# Reading a Cupin–nanobody interface, side chain by side chain

The target was Cupin, from Gammaproteobacteria: MNLSVENLAQVFAVLKPDLSVQQVVNEPSLYADLDKNYAGFKDHVLIAVHDFTQDWPTWECHPAGDEIVVLLAGHCEFILKTDSGDQSLLLDQQGSYVVVPKGIWHTAKIATSAKVLFITPGENTQNAEQPESR

The starting nanobody, numbered sequentially along its chain, was: QVQLVESGGGLVQPGGSLRLSCAASGFAVGDNWMTWVRQAPGKGPEWIAVILELGTIYRTDSTKGRFTISRDNAKNTLYLQMTSLKPEDTALYYCAKIVIIHGHFEQDYRGPGTQVTVSS

The two are predicted to dock like this:
């Protein structure tokens, strides 16, 4: 094993079911390759950092497990569709985080900018323009 | 098997128009998120426009409304109508089936592209 320092915005980490880590380069075909190369991503967790300057265009949910979303810089608002209606969660301090429960549709609003860490059980992740229309 | 094949490129004079086509097989264009991307020599890929499954369109500001994405679900074909073409529009244009993960558009599969050259 070669030890090196990586940046999660450039090189993502995949936590495998045996708790070992595979590093994957953030490149255009990455997400298509994750499903193919990791047995449908069953029991795998993706650890990735993204920068945002605009609202998310769609809603997202992760039916296989809870997601951890951590603010690293800037600020953002996550909106979760719960049984009691849409809940707005503001992340405005470095290190603030939210647990998005499995199966909960969520989106993000970005007023200026945010750098966000995602820890995501990626199996069967779904996206929708409007979740109730699916 | 997923396949995308672009056509309609070529040499055109500044101010001209072209319509690019992208014929899809192995999946339904109308049930998926589709995009046109261009790549000029020495530059990274630049997305141009996206059409979502419900027909919502997002376009890049860099083309200033000169390019229009559309689809014909019965023919399983995606289109890019380009007008008022400029030399800086010279690039390889390709279509792609996309996914969105953590709010970012990512390519699932792309075609080989069709060359557009704008020159007098």
């Amino acid at each position: 094993m070669n030890l090196s320092v990586e940046n999660l915005a450039q090189v993502f980490a995949v936590l495998k079911p045996d708790l070992s880590v595979q590093q994957v380069v953030n490149e255009p075909s990455l997400y298509a390759d994750l499903d193919k190369n990791y047995a449908g991503f069953k029991d795998h967790v993706l650890i990735a950092v993204h920068d945002f300057t605009q609202d998310w265009p769609t809603w997202e949910c992760h039916p296989a497990g809870d997601e951890i979303v951590v603010l690293l810089a800037g600020h953002c608002e996550f909106i979760l569709k719960t049984d009691s209606g849409d809940q707005s969660l503001l992340l405005d301090q470095q290190g603030s985080y939210v647990v998005v429960p499995k199966g909960i549709w969520h989106t993000a609003k970005i007023a200026t900018s945010a750098k966000v860490l995602f820890i995501t059980p990626g199996e069967n992740t779904q996206n929708a323009e409007q979740p109730e229309s699916r | 098997q997923v396949q995308l094949v672009e056509s309609g490129g070529g040499l055109v004079q500044p101010g001209g128009s072209l319509r690019l086509s992208c014929a899809a097989s192995g999946f339904a264009v109308g049930d998926n998120w589709m995009t046109w991307v261009r790549q000029a020599p020495g530059k990274g890929p630049e997305w141009i426009a996206v059409i979502l499954e419900l027909g919502t369109i997002y376009r890049t500001d860099s083309t200033k409304g000169r390019f229009t994405i559309s689809r014909d679900n019965a023919k399983n074909t995606l289109y890019l109508q380009m007008t008022s073409l400029k030399p800086e529009d010279t690039a390889l244009y390709y279509c792609a089936k996309i996914v969105i993960i953590h709010g970012h558009f990512e390519q699932d599969y792309r075609g080989p592209g069709t060359q557009v050259t704008v020159s007098s």

Every structure and binding outcome here is a prediction from modelled complexes of the two proteins, and none was measured.

## Binder positions in CDR2 and CDR3

The first step was I100→Y, in the binder's CDR3 loop, and the predicted verdict for binding was impairment. Neither the starting design nor this variant could be placed on the target with confidence, so no contacts explain why the larger, aromatic side chain fared worse. The start remained the working design.

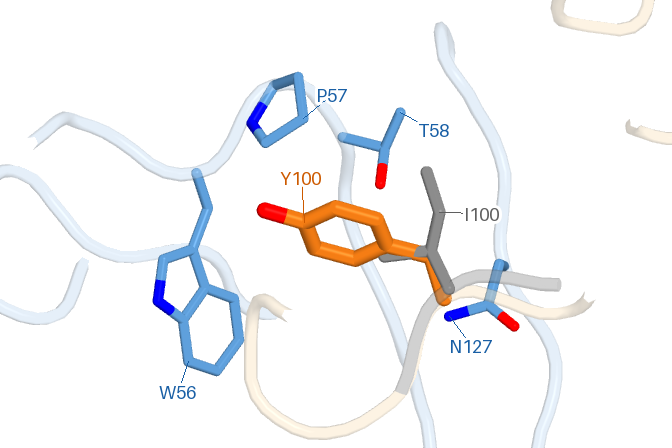
I100→Y near target W56, P57, T58 and N127, with the old side chain in gray, the new one in orange and the target's residues in blue. These views use one predicted model apiece and draw its polar contacts as dashes; the text goes by what most predictions agree on, which may be fewer bonds.

E53→N, in CDR2, appeared detrimental to predicted binding. The edit shortened the side chain and removed its negative charge, but with no dependable model of either complex, the loss could not be traced to an interaction.

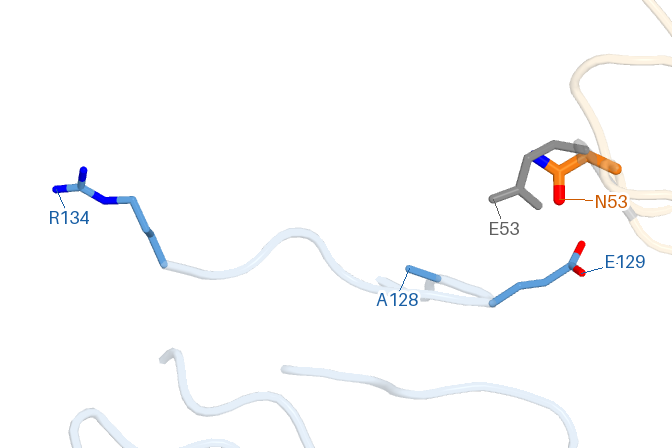
E53→N beside target A128, E129 and R134.

The binder carrying L52→N, one position earlier, was predicted to underperform the working design. A polar amide replaced a hydrophobic side chain, and the binder's position on the target stayed uncertain.

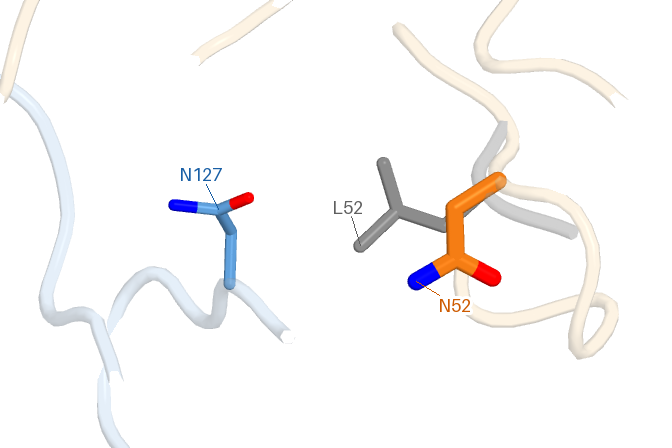
L52→N near target N127, with the old binder laid onto the new pose.

When G103→R was introduced in CDR3, the computed result was poorer binding. Trading glycine for arginine adds bulk and charge and restricts the backbone. Any of these might have mattered, but there was no reliable pose to distinguish them.

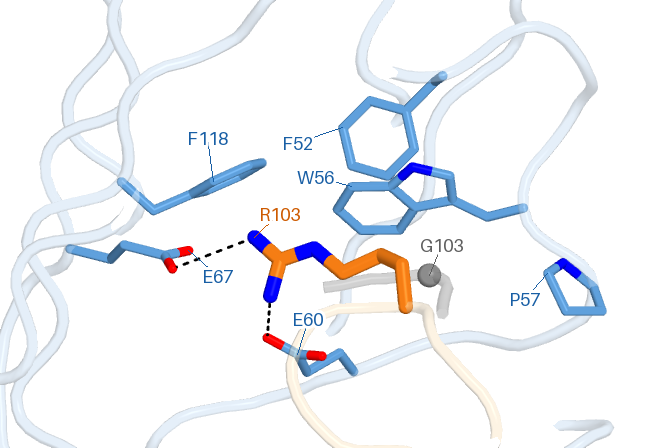
G103→R among target F52, W56, P57, E60, E67 and F118.

L54→I, in CDR2, looked harmful to modelled binding. Isoleucine has the same atoms as leucine but branches closer to the backbone. The placement was again too uncertain to supply a reason, and the working design was still the starting sequence.

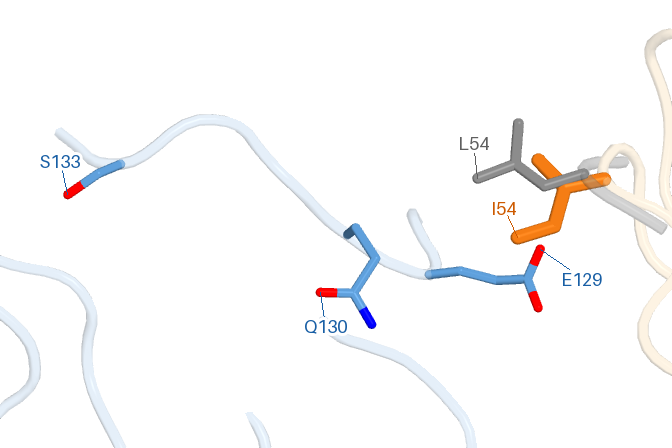
L54→I next to target E129, Q130 and S133.

The binder carrying E106→Y, in CDR3, was predicted to outperform the working design by a wide margin. The complex now took on a well-defined arrangement, with the tyrosine lying against target N26, E27, P28, L30 and Y31 and hydrogen bonding to target N26 and H50.

This patch, where a target loop meets a helix, offers nonpolar surface alongside polar partners. Tyrosine probably suited it by supplying a broad ring for the former and a hydroxyl for the latter, a combination that glutamate lacks. Y106 was carried forward.

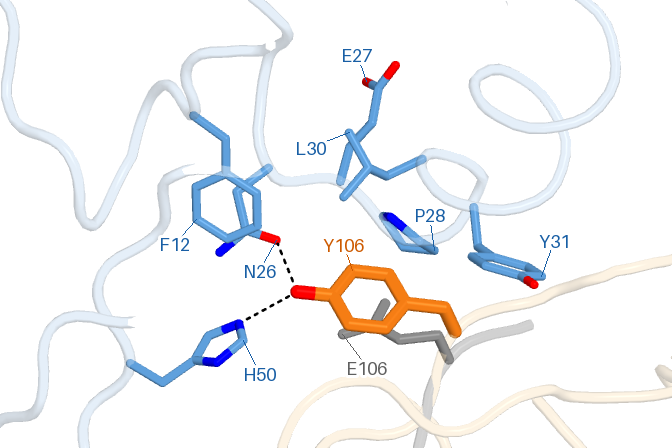
E106→Y among target N26, E27, P28, L30, Y31 and H50.

## CDR2 and the target loop around E129

With E53→P added to the new working design, the prediction was weaker binding. Binder E53 had formed a salt bridge with target R134 and a hydrogen bond from its backbone to target E129, whereas proline only grazed E129. Proline has neither a charge nor a backbone NH to donate, which plausibly explains the loss of both interactions.

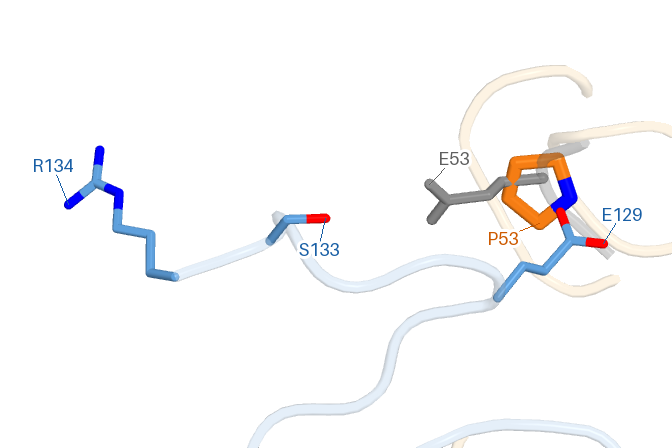
E53→P beside target E129, S133 and R134.

L52→I appeared unfavorable for computed binding. Both side chains rested against target E129, but nearby binder L54 lost its backbone hydrogen bond to that residue. Moving the branch point may have nudged CDR2 out of alignment, so that a conservative swap cost a neighbor its contact.

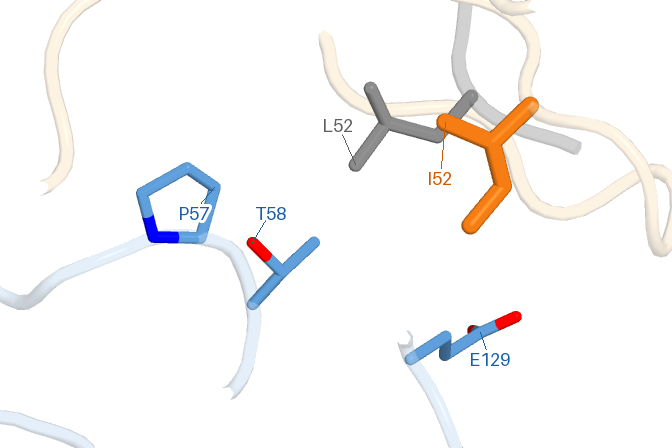
L52→I near target P57, T58 and E129.

## CDR3 and the target patch from N26 to Y31

The binder carrying Y106→R fell far below the working design in predicted binding. Tyrosine had been seated against this target patch and H50, but with arginine the binder could no longer be placed reliably. Arginine is large and hydrogen bonds readily, so those properties alone seemed insufficient here.

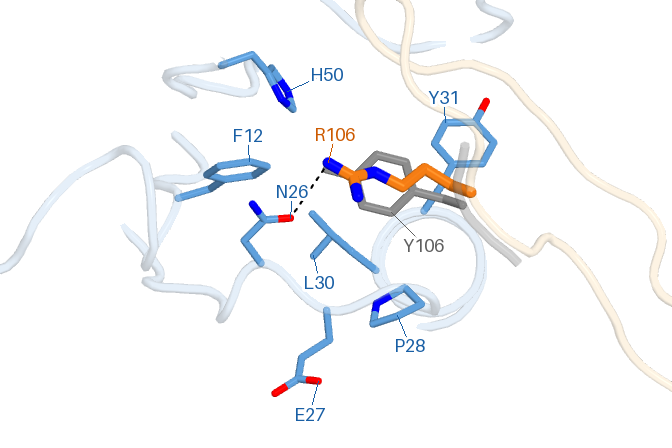
Y106→R with target N26, P28, L30, Y31 and H50.

When Y106→L was introduced, the modelled verdict was impairment, and the pose again became uncertain. Leucine is hydrophobic but has no flat ring or hydroxyl. Together with the glutamate and arginine results, this suggested that the site rewarded tyrosine's particular mix of shape and polarity, although no variant separated the ring's contribution from the hydroxyl's. Y106 stayed.

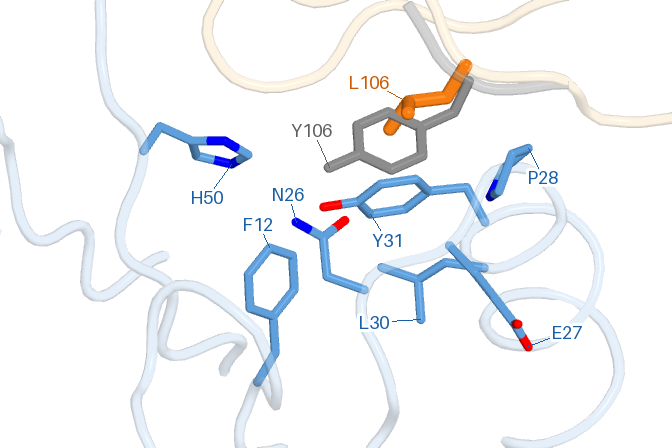
Y106→L with target N26, P28, L30, Y31 and H50.

I101→R appeared beneficial to predicted binding. Isoleucine had leaned on target Y31, and arginine kept that contact while also reaching target T125. Its long carbon stem probably stood in for isoleucine and extended across more of the surface. The gain came even though binder H102 lost a hydrogen bond to target H50, and R101 joined the working design.

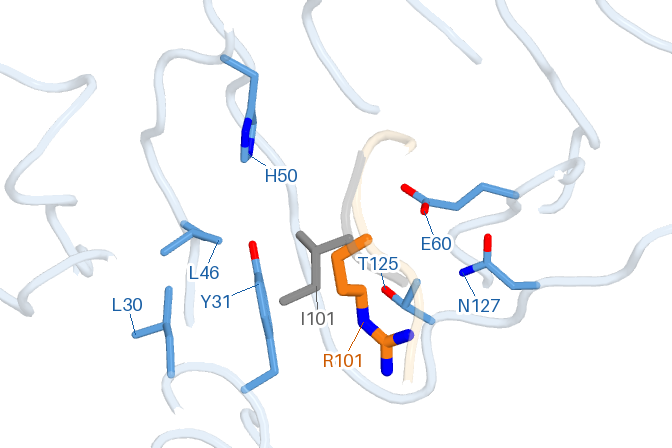
I101→R near target Y31, H50, E60, T125 and N127.

The binder carrying Q107→I was predicted to bind better than the working design. Both residues touched target P28 and made a backbone-to-backbone hydrogen bond with it, so the local contacts did not explain the gain. A compact nonpolar side chain may simply have matched the proline ring better than an amide did.

Elsewhere, binder E53 settled against target E129 and hydrogen bonded to its backbone, which also brought their negative charges close. Binder I100 lost contact with target P57. I107 was kept alongside R101 and Y106.

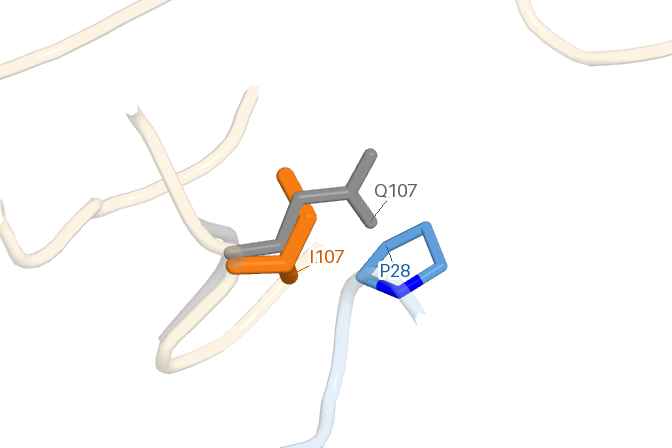
Q107→I beside target P28.

## Contacts with target P28, P57, T58 and N127 to R134

With E53→R introduced in CDR2, the computed verdict was essentially no change. Arginine preserved the hydrogen bond from the binder backbone to target E129. It gave up the salt bridge with target R134 and glutamate's other contacts with E129, including the close approach of like charges.

Binder W33 gained a hydrogen bond to target E129 as binder T56 lost one, and binder I100 regained target P57. These changes may have cancelled out. The salt bridge seemed dispensable in this setting, but the working design retained E53.

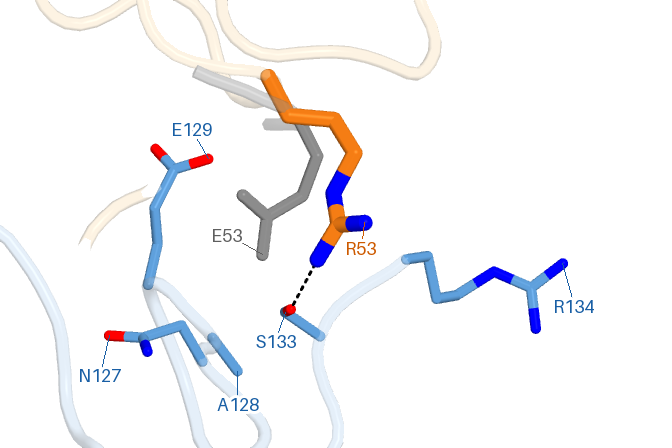
E53→R among target N127, A128, E129, S133 and R134.

L52→H looked detrimental to modelled binding. Leucine had fitted against target E129, while histidine scarcely reached it, and neighboring binder E53 lost its hydrogen bonds to that residue. Binder W33 shifted from target N127 to E129, binder I100 met target P57, and binder R101 bonded to the backbone of target T125. Those additions apparently did not make up for the disturbed CDR2 contacts.

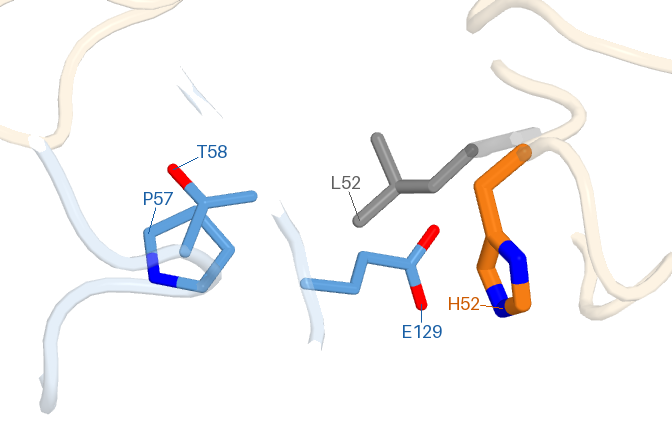
L52→H near target P57, T58 and E129.

The binder carrying I107→W, in CDR3, trailed the working design in predicted binding. Tryptophan retained the backbone hydrogen bond and packing with target P28 and extended to target S29, while binder I100 picked up target P57. No lost contact accounted for the decline. Since glutamine had also ranked below isoleucine, the position may prefer a side chain that is both nonpolar and modest in size.

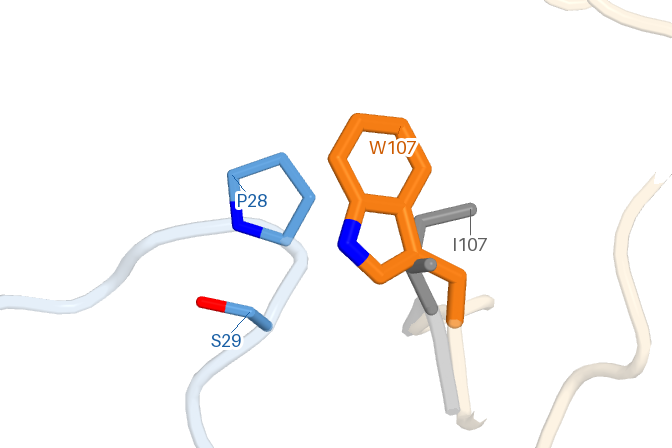
I107→W beside target P28 and S29.

When W33→Y was introduced in CDR1, predicted binding stayed about the same. Tryptophan had lain against target N127 and R134. Tyrosine instead touched target T58 and hydrogen bonded to N127 and to the target backbone from N127 through E129.

Binder I100 gained target P57, while binder E53 drew back from target E129, losing its packing and its bond to that backbone but easing the charge repulsion. The two aromatic residues seemed to offer different, roughly equivalent ways to meet this surface. W33 was retained.

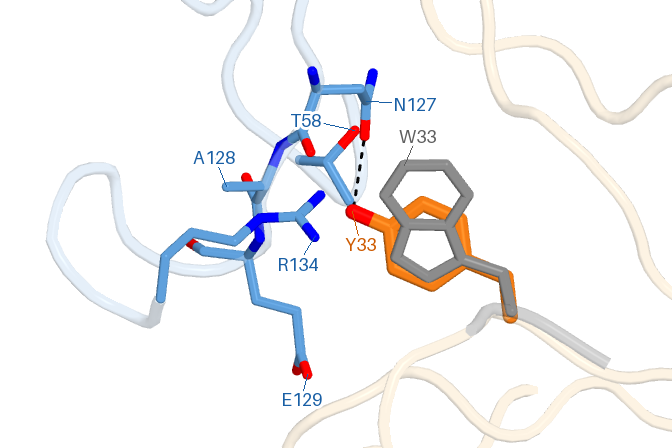
W33→Y among target T58, N127, A128, E129 and R134.

L52→F, in CDR2, appeared to weaken computed binding. Phenylalanine kept leucine's contact with target E129 and added target P57 and T58, but the backbone of binder E53 lost its hydrogen bond to E129. Isoleucine and histidine had likewise cost a neighbor its backbone bond. Leucine's value may therefore have been to fill this space while letting the loop sit where those bonds could form.

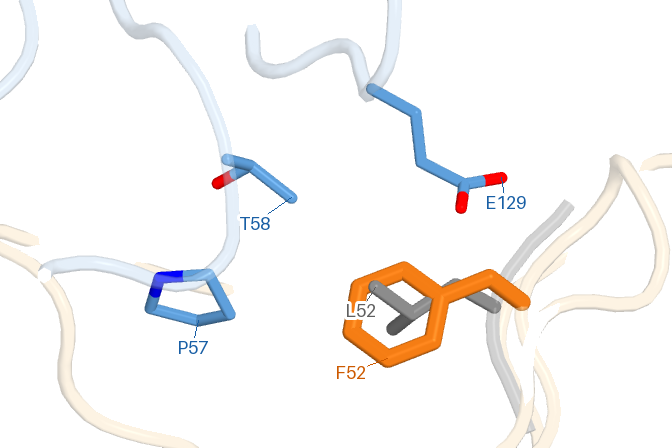
L52→F near target P57, T58 and E129.

The binder carrying I100→T, in CDR3, was predicted to underperform the working design. Threonine preserved the backbone hydrogen bond to target N127 but replaced isoleucine's packing against target T58 and N127 with hydrogen bonds. Binder W33 gained contact with target T58 and A128, and binder R101 bonded to N127. Binder E53, however, lost its hydrogen bonds to target E129, along with the close approach of their charges.

New hydrogen bonds must repay the cost of taking polar groups out of water, so they may have been worth less than the nonpolar fit they replaced. The changes in CDR2 could also have contributed. I100 stayed.

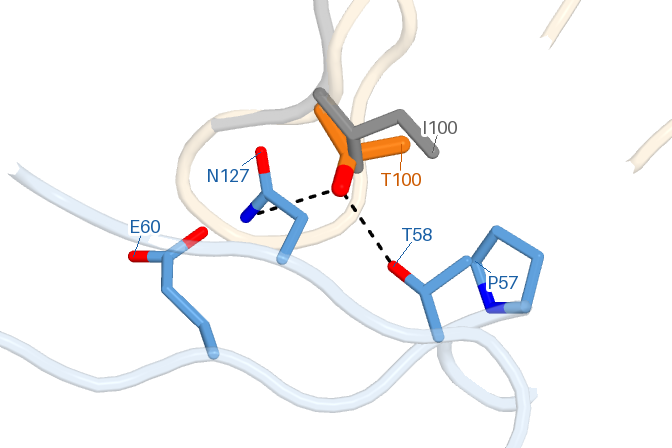
I100→T near target P57, T58, E60 and N127.

## The interface as a whole

The best design of the series carried I101→R/E106→Y/Q107→I. It was predicted to bind far better than the start and had a confidently modelled interface.

Its sequence was: QVQLVESGGGLVQPGGSLRLSCAASGFAVGDNWMTWVRQAPGKGPEWIAVILELGTIYRTDSTKGRFTISRDNAKNTLYLQMTSLKPEDTALYYCAKIVIRHGHFYIDYRGPGTQVTVSS

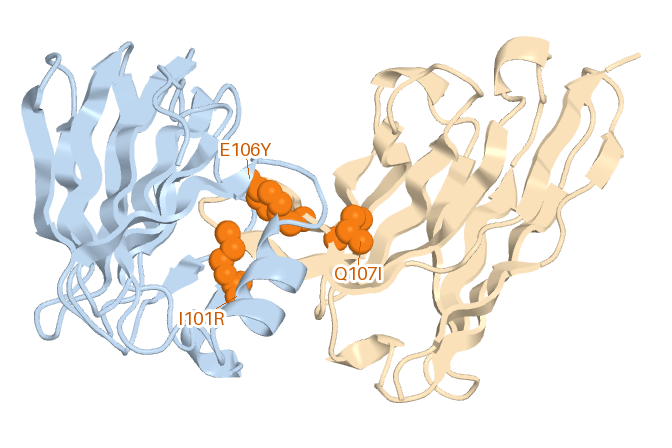
The whole final complex, with the target in pale blue, the binder in pale orange and the side chains of I101→R/E106→Y/Q107→I as orange spheres.

The predictions favored a binder whose CDR3 covered the target patch from N26 to Y31. Above all, that meant tyrosine at binder position 106, combining ring packing with a hydrogen bond to target N26. Long-reaching arginine at 101 helped by target Y31 and T125, as did compact, nonpolar isoleucine at 107 against target P28. At 100, isoleucine was preferred to both a larger aromatic and a smaller polar residue.

In the final model, binder H102 also hydrogen bonded to target H50, E60, E67 and T120, binder H104 lay against target H50 and F52, and binder Y58 and F105 met target P57. These binder positions were never varied, so their preferences remained untested.

In CDR2, the models favored leucine at 52 and 54 and a backbone able to hydrogen bond to target E129. There was some latitude at 53, where arginine matched glutamate, and at 33 in CDR1, where tyrosine matched tryptophan. The predictions argued against proline or asparagine at 53, tryptophan at 107, and glutamate, arginine or leucine at 106. Arginine at 103 was also disfavored, though, like asparagine at 53, isoleucine at 54 and tyrosine at 100, it was tried only without a reliable pose. Extra contacts alone were a poor guide: against this target, the predictions favored side chains that fitted their own site and left the neighboring backbone hydrogen bonds intact.